A tryptophan, with its broad indole ring, sits on a loop of the target, a cupin domain protein, in a site that also includes tyrosines and several lysines. The binder is a helical minibinder of 94 residues. Every effect on binding described here, like every structure, comes from computation rather than experiment.

Target sequence: MEKIKKQNNFCDIQNKKNLSKNKIIRFKNNQWNTIKSIPYKDKSGNWALIERFPLIASNAIKFEVRYFEIAQGGCSSLEYHKHAHVVICLKGKGKIRLGNKYKVLKYLDIAYIAPNEIHQLLNPYKEPFGFLCIVDKERDKPVEIKD

Starting binder, the first baseline: MKKLFDMLSDLDDDVDRSVAEMKEFKKYFLKYMKKYGKGVDLKKLKKMSASQLYALLGLIYNAIVEKEKNGGDYTEDDFFKELDKLLKEREKKQ

In silico complex, binder last:
Amino acid sequence: MEKIKKQNNFCDIQNKKNLSKNKIIRFKNNQWNTIKSIPYKDKSGNWALIERFPLIASNAIKFEVRYFEIAQGGCSSLEYHKHAHVVICLKGKGKIRLGNKYKVLKYLDIAYIAPNEIHQLLNPYKEPFGFLCIVDKERDKPVEIKD
Amino acid sequence: MKKLFDMLSDLDDDVDRSVAEMKEFKKYFLKYMKKYGKGVDLKKLKKMSASQLYALLGLIYNAIVEKEKNGGDYTEDDFFKELDKLLKEREKKQ
């Protein structure tokens, strides 16, 4: 019902307020223990198997830092948008579609997804695929494409 | 079984692929499943994008590799059962 707003909205609001002061987000036991993950849903429903960790968002900065984790067999939506991504692999490995090519993104590889480039991330491998995603705070909505 | 596993072996490599190559893989896989697939809903497979299928098959292939490492046998019937199970689970979540 409308009274129970989604965790996403609450976390986003609290995250923005709390980052007016110095903060350390600890990585412990192979995870961001103090950040509550949010299931990521695209237009294709639950095909994605993605959890989002909203790490850093603040009125003091012009970008957001988020961590996403794609479970084995997961696949993000195919999309494009005007804002760019910087993607940094921090766990496992995965495949990233950039335009017409699928490329492997391994630990500490950095992908720059240029404006309006068609992209998608997927995990055909056995380990969770985790990455930081850095984007503009003020950004356009993605356009989802049928594969 | 050898032909199916040969087809799937690319799922465990780190080689860059084109979108065209991924779409050709899907066409070939669907042809195989039409001829040999048992108990698998071909309509559901056909609706999947090439990338969705690739990720799903990677999941199954890695399960096969893990079972064989642990001394288990994995048959084509096991593959079809696992694929059917995963397709039904994805349908439930829609």

Would the p.Val15Gly variant bind the target less well than the baseline? No, it is predicted to bind better, and it becomes the baseline. This binder loop position keeps its backbone hydrogen bond to target Lys95, which needs no side chain. Glycine may let the loop settle more comfortably, though the contacts show no gain that explains the result.

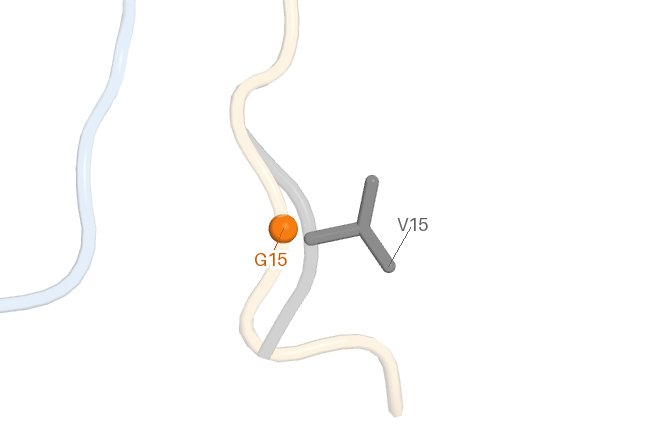
Binder substitution p.Val15Gly, with no target residue near enough to draw; close-ups show old side chains in gray, new ones in orange and target residues in blue. Only one of the repeated predictions is pictured each time, with dashes for its possible hydrogen bonds; the text counts only contacts that most of the models share.

Assuming a variant with p.Asp13Ser and p.Gln52Glu were built, would it beat the baseline? Probably not; it is predicted to fall short. Ser13 keeps the loop's backbone bond to target Lys95 and adds one to Tyr125. In helix 4, Glu52 still meets target Cys75 but leaves Trp47, and binder Ser51 loses its hydrogen bond to target Asp147. Either substitution could be responsible.

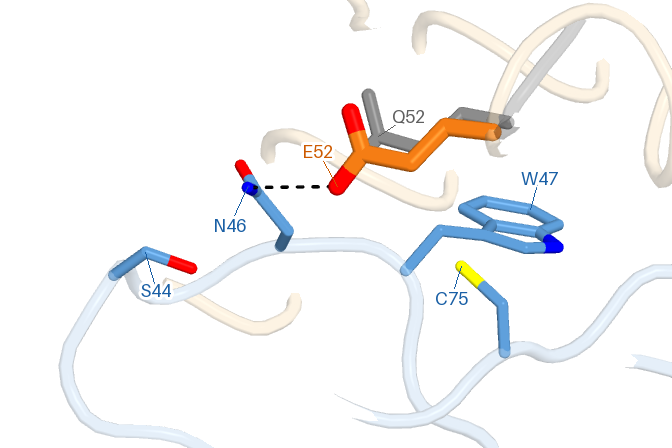
Binder p.Gln52Glu with target Asn46, Trp47 and Cys75.

Could p.Gly58Tyr give the binder a tighter hold? No, the modelled hold is much looser. Gly58 in helix 4 only grazes target Pro124, whereas tyrosine lies against Pro124 and Tyr125. However, binder Asp14 loses its contacts with target Val104 and Lys106, including a salt bridge, so the bulky ring may be displacing the binder's loop.

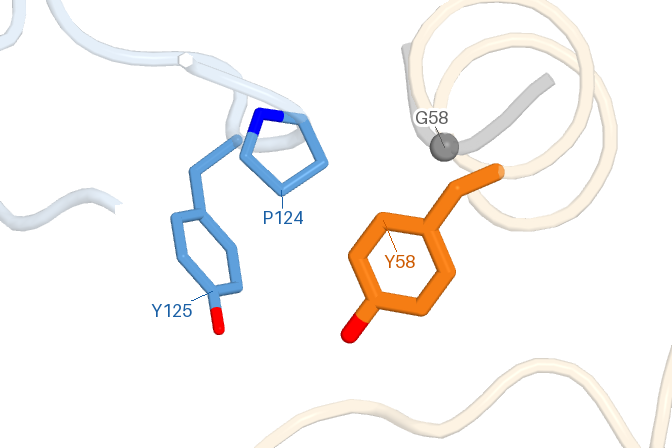
Binder p.Gly58Tyr with target Pro124 and Tyr125.

Are p.Gly15Val and p.Arg17Tyr together harmful or helpful to the complex? Harmful, the prediction says. Both loop positions keep their backbone bonds, to target Lys95 and Tyr102 respectively, and Tyr17 removes a positive charge near Lys95. Yet binder Asp16 loses its salt bridge to target Lys103. Restoring valine undoes the earlier gain, so the tyrosine's own effect is unclear.

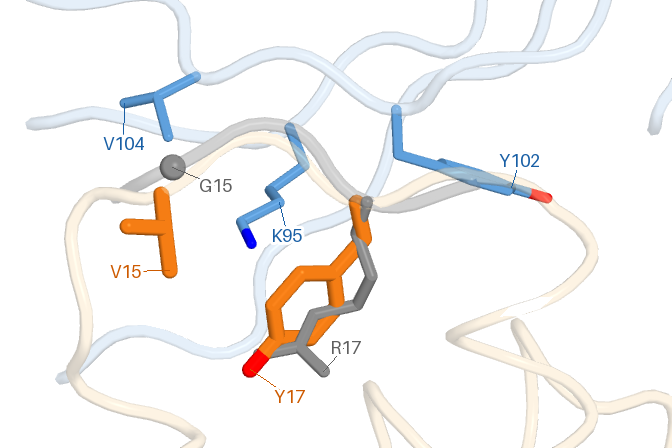
Binder p.Gly15Val and p.Arg17Tyr with target Lys95, Tyr102 and Val104.

True or false: with p.Val19Ile and p.Met22Phe, the binder no longer binds as well as the baseline. True, it is expected to bind less well. In helix 2, Val19 rests on target Arg97 and Asn100 and bonds to the Asn100 backbone; Ile19 instead meets Leu78 and Ile145. Phe22 keeps methionine's contact with target Tyr102 and adds Arg97. The larger pair seems to shift the pose, and binder Asp14 loses its salt bridges.

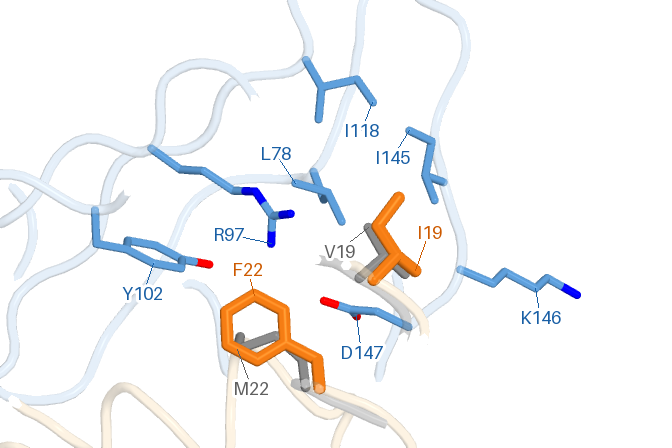
Binder p.Val19Ile and p.Met22Phe, the old binder overlaid on the new pose, with target Leu78, Arg97, Tyr102 and Ile145.

Should p.Asp13Glu and p.Arg90Val go into an affinity-maturation round? No, they seem to undermine predicted binding severely. Glu13 loses the backbone bond to target Lys95. Arg90, in helix 5, lies along target Trp47 and Leu49 and hydrogen-bonds to the Gly73 backbone; the short valine keeps only Trp47. Both ends of the site suffer, and the blame cannot be divided.

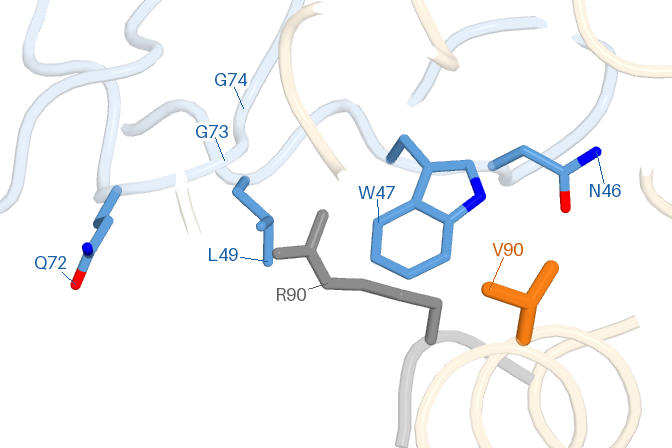
Binder p.Arg90Val with target Trp47, Leu49 and Gly73.

Would a variant with p.Ser51Leu and p.Leu56Gly bind less well than the baseline? Yes, far less well by prediction, and it cannot be placed reliably on the target. In the baseline, Ser51 touches target Tyr102 and hydrogen-bonds to Gln120 and Asp147, while Leu56 rests on Trp47. Leucine cannot supply those side-chain bonds, and glycine removes packing and may destabilize helix 4; either could matter.

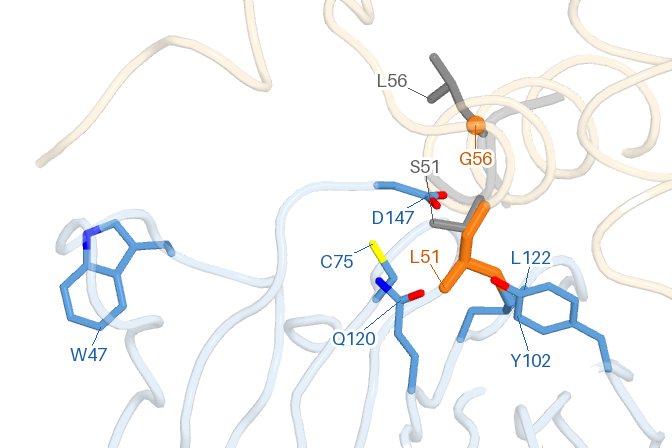
Binder p.Ser51Leu and p.Leu56Gly with target Trp47, Tyr102, Gln120 and Asp147.

If a variant carried p.Met48Leu and p.Arg90Gln, would it outdo the baseline? Probably not; its computed binding is weaker. Leu48, in a loop, touches target Trp47 just as methionine does. Gln90 keeps Trp47 but trades target Leu49 and Gly73 for Asn46. That makes position 90 the likelier cause, although it is not changed alone.

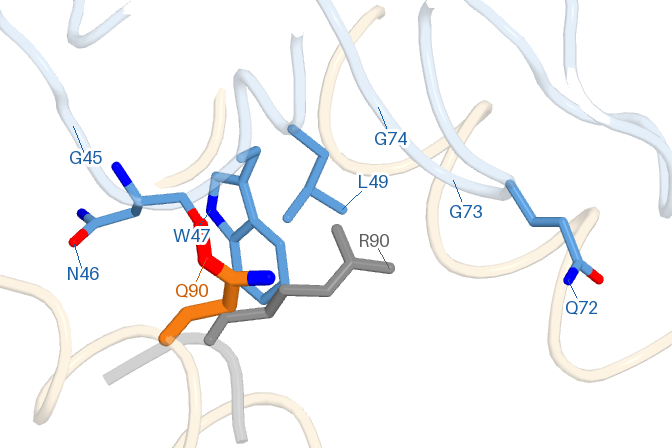
Binder p.Arg90Gln with target Asn46, Trp47, Leu49 and Gly73.

Could p.Gly58Pro with p.Arg90Lys tighten the hold? No, the predicted hold stays similar, and the baseline stands. Pro58 settles against target Pro124, while binder Tyr54 and Asn62 lose their contacts with it. Lys90, like glutamine, meets target Asn46 and Trp47, but it retains a positive charge. Both substitutions may be tolerated, or their effects may cancel.

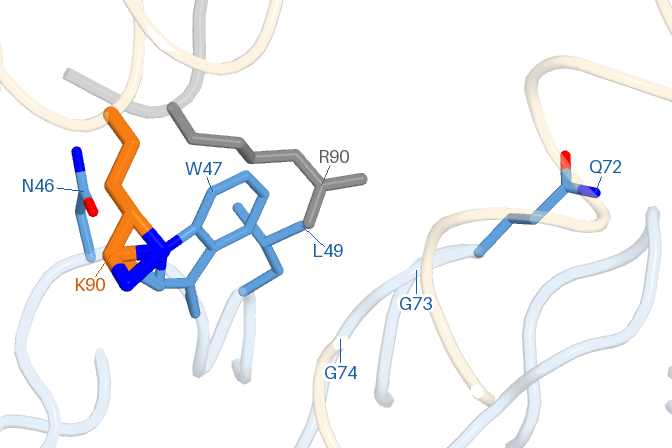
Binder p.Arg90Lys with target Asn46, Trp47, Leu49 and Gly73.

Is the pairing of p.Leu56Val and p.Lys93Glu harmful or helpful? Neither; it is computed to be roughly neutral and is not kept. Val56 still reaches target Trp47, suggesting that a smaller hydrophobic side chain suffices. Binder position 93, in the tail, only brushes the target with either charge, which may explain why the reversal matters little.

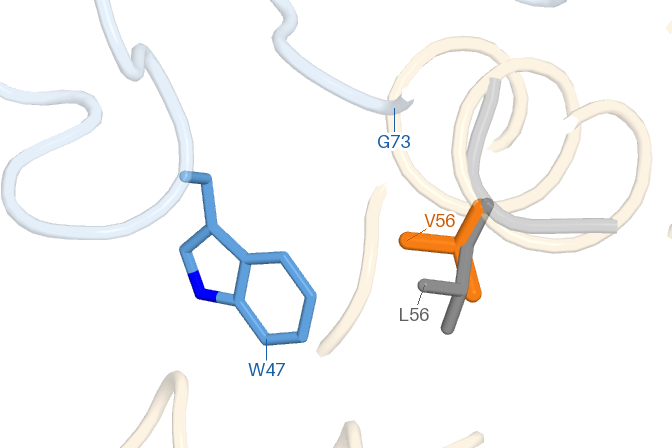
Binder p.Leu56Val with target Trp47 and Gly73.

True or false: p.Val19Met with p.Glu66Lys leaves the binder less able to bind. True, according to the model. Met19 preserves the backbone bond to target Asn100 and the contact with Arg97, while its packing moves from Asn100 to Tyr102. In helix 4, Lys66 forfeits glutamate's salt bridge to target Lys126. That loss is a plausible cause, though methionine may contribute.

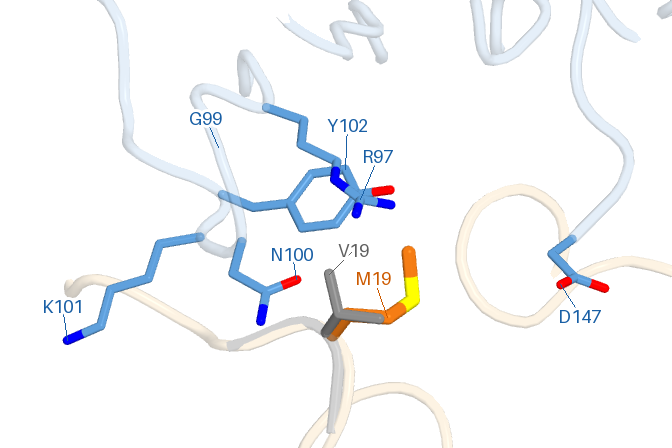
Binder p.Val19Met with target Arg97, Asn100 and Tyr102.

Do p.Ala55Arg and p.Arg90Lys belong in an affinity-maturation round? No, predicted binding falls sharply, and no dependable binding arrangement emerges. Ala55 in helix 4 sits against target Gly73 and Leu122, where a long, charged arginine probably has no room. Lys90 has already appeared in a neutral variant, so suspicion falls mainly on Arg55.

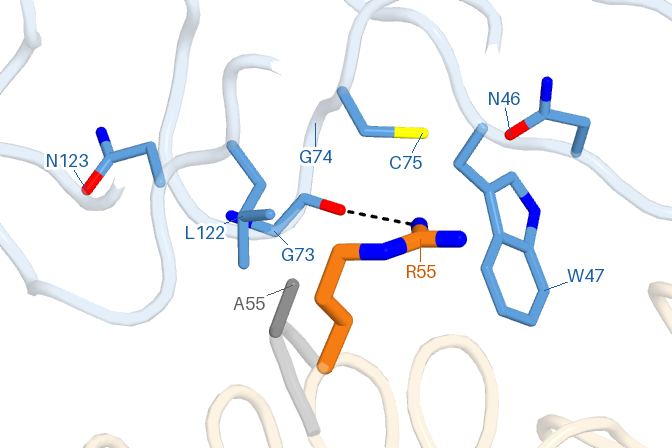
Binder p.Ala55Arg with target Gly73, Gly74, Cys75 and Leu122.

Would the variant with p.Arg90Thr and p.Gln94Thr bind less well than the baseline? Yes, less well in the prediction. Thr90 keeps target Trp47 but loses Leu49 and the Gly73 bond, and Thr94, at the binder's end, gives up glutamine's contact with target Asn46. Both shorter side chains appear to lack reach.

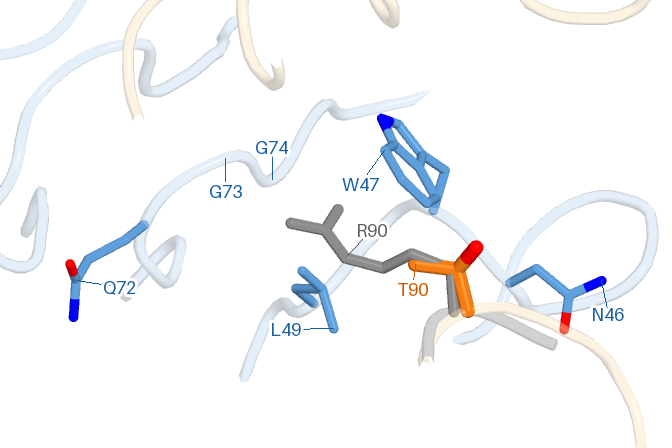
Binder p.Arg90Thr with target Trp47, Leu49 and Gly73.

Were a variant with p.Asp14Ala and p.Lys93Tyr made, would it beat the baseline? Probably not; it is expected to fall far short. Binder Asp14 forms salt bridges with target Lys93 and Lys106, touches Val104 and hydrogen-bonds to Tyr125; alanine keeps none of this. The binder's new Tyr93 gains packing on target Leu49. Losing the carboxylate is the likelier cause, though it is not tested alone.

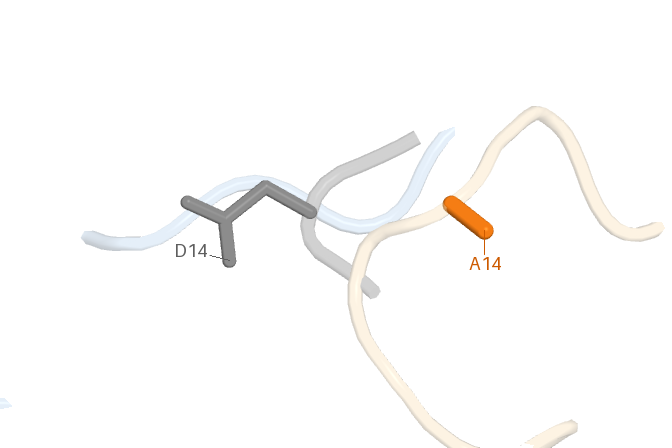
Binder p.Asp14Ala, the old binder overlaid on the new pose, with no target residue near enough to draw.

Could p.Arg90Tyr strengthen the binder's grip? No, the modelled grip is looser. Tyrosine still covers target Trp47 and Leu49, and its hydrogen bond goes to the backbone of Gln72 instead of Gly73. Packing alone therefore seems insufficient. Across the variants at this position, a long, flexible, positive side chain appears to suit best.

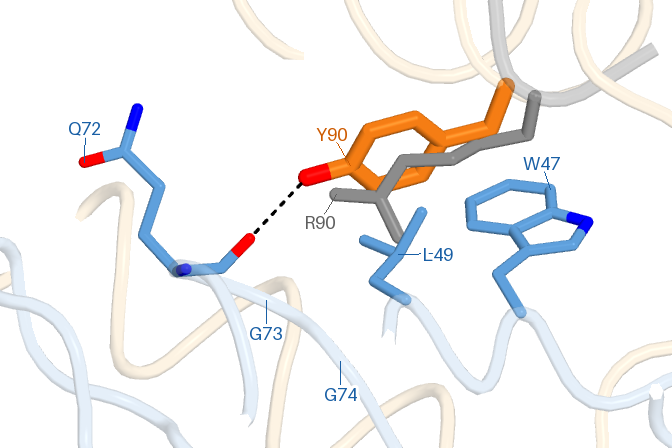
Binder p.Arg90Tyr with target Trp47, Leu49, Gln72 and Gly73.

Do p.Leu11Val and p.Asn62His harm or help the complex? They are predicted to help, and this variant becomes the baseline. In helix 1, Leu11 has no lasting target contact, while Val11 grazes target Pro124 and Tyr125. In helix 4, His62 gives up asparagine's bond to the target's Pro124 backbone, keeps Lys126 and adds packing on Tyr125. Ring against ring may be favorable, but neither substitution can be credited alone.

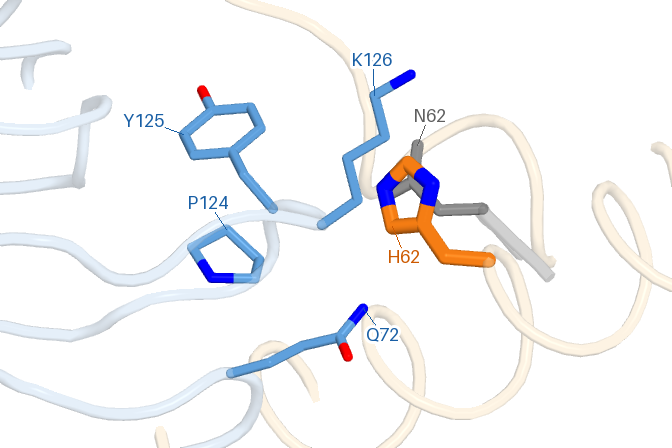
Binder p.Asn62His with target Pro124, Tyr125 and Lys126.

True or false: with p.Gln52Glu alone, the binder no longer matches the baseline. True, its predicted binding is weaker. Glu52 again keeps target Cys75 and loses Trp47, while binder Ser49 and Ser51 lose their hydrogen bonds to target Asp147. A negative charge may be unwelcome so close to where the binder holds that aspartate.

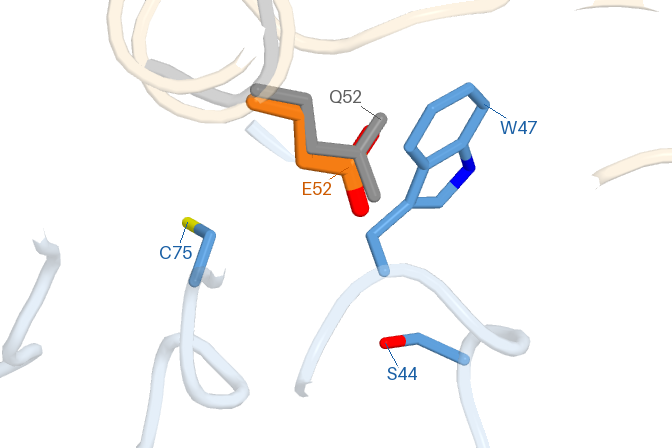
Binder p.Gln52Glu with target Ser44, Trp47 and Cys75.

The best design overall carries p.Leu11Val, p.Val15Gly and p.Asn62His. It is predicted to bind far better than the starting binder, with a confidently modelled interface.

Final binder: MKKLFDMLSDVDDDGDRSVAEMKEFKKYFLKYMKKYGKGVDLKKLKKMSASQLYALLGLIYHAIVEKEKNGGDYTEDDFFKELDKLLKEREKKQ

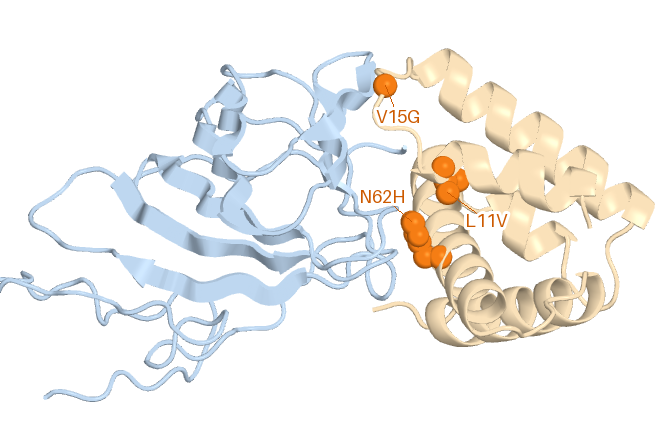
The final complex, with the target in pale blue, the binder in pale orange and side chains that differ from the start as orange spheres.

What, then, does this target want from a binder? Along its lysine-rich strands, the predictions favor a loop with aspartates at binder positions 14 and 16, glycine at 15, and backbone bonds to target Lys95 and Tyr102. Val19 and Met22 continue that contact from helix 2.

In helix 4, they favor a small hydrogen-bonding Ser51 facing target Gln120 and Asp147, and a compact Ala55 against Gly73 and Leu122. Neutral Gln52 and a hydrophobic residue at 56 suit target Trp47, as does a long, positive side chain at binder position 90. His62 beside target Tyr125 is favored in combination with Val11.

The clearest things to avoid, each predicted to weaken binding on its own, are glutamate at 52 and tyrosine at 58 or 90. Paired substitutions also warn, less firmly, against bulk at 51 or 55, glycine at 56, enlarging 19 and 22, lysine at 66, short side chains at 90 and removing the charge at 14.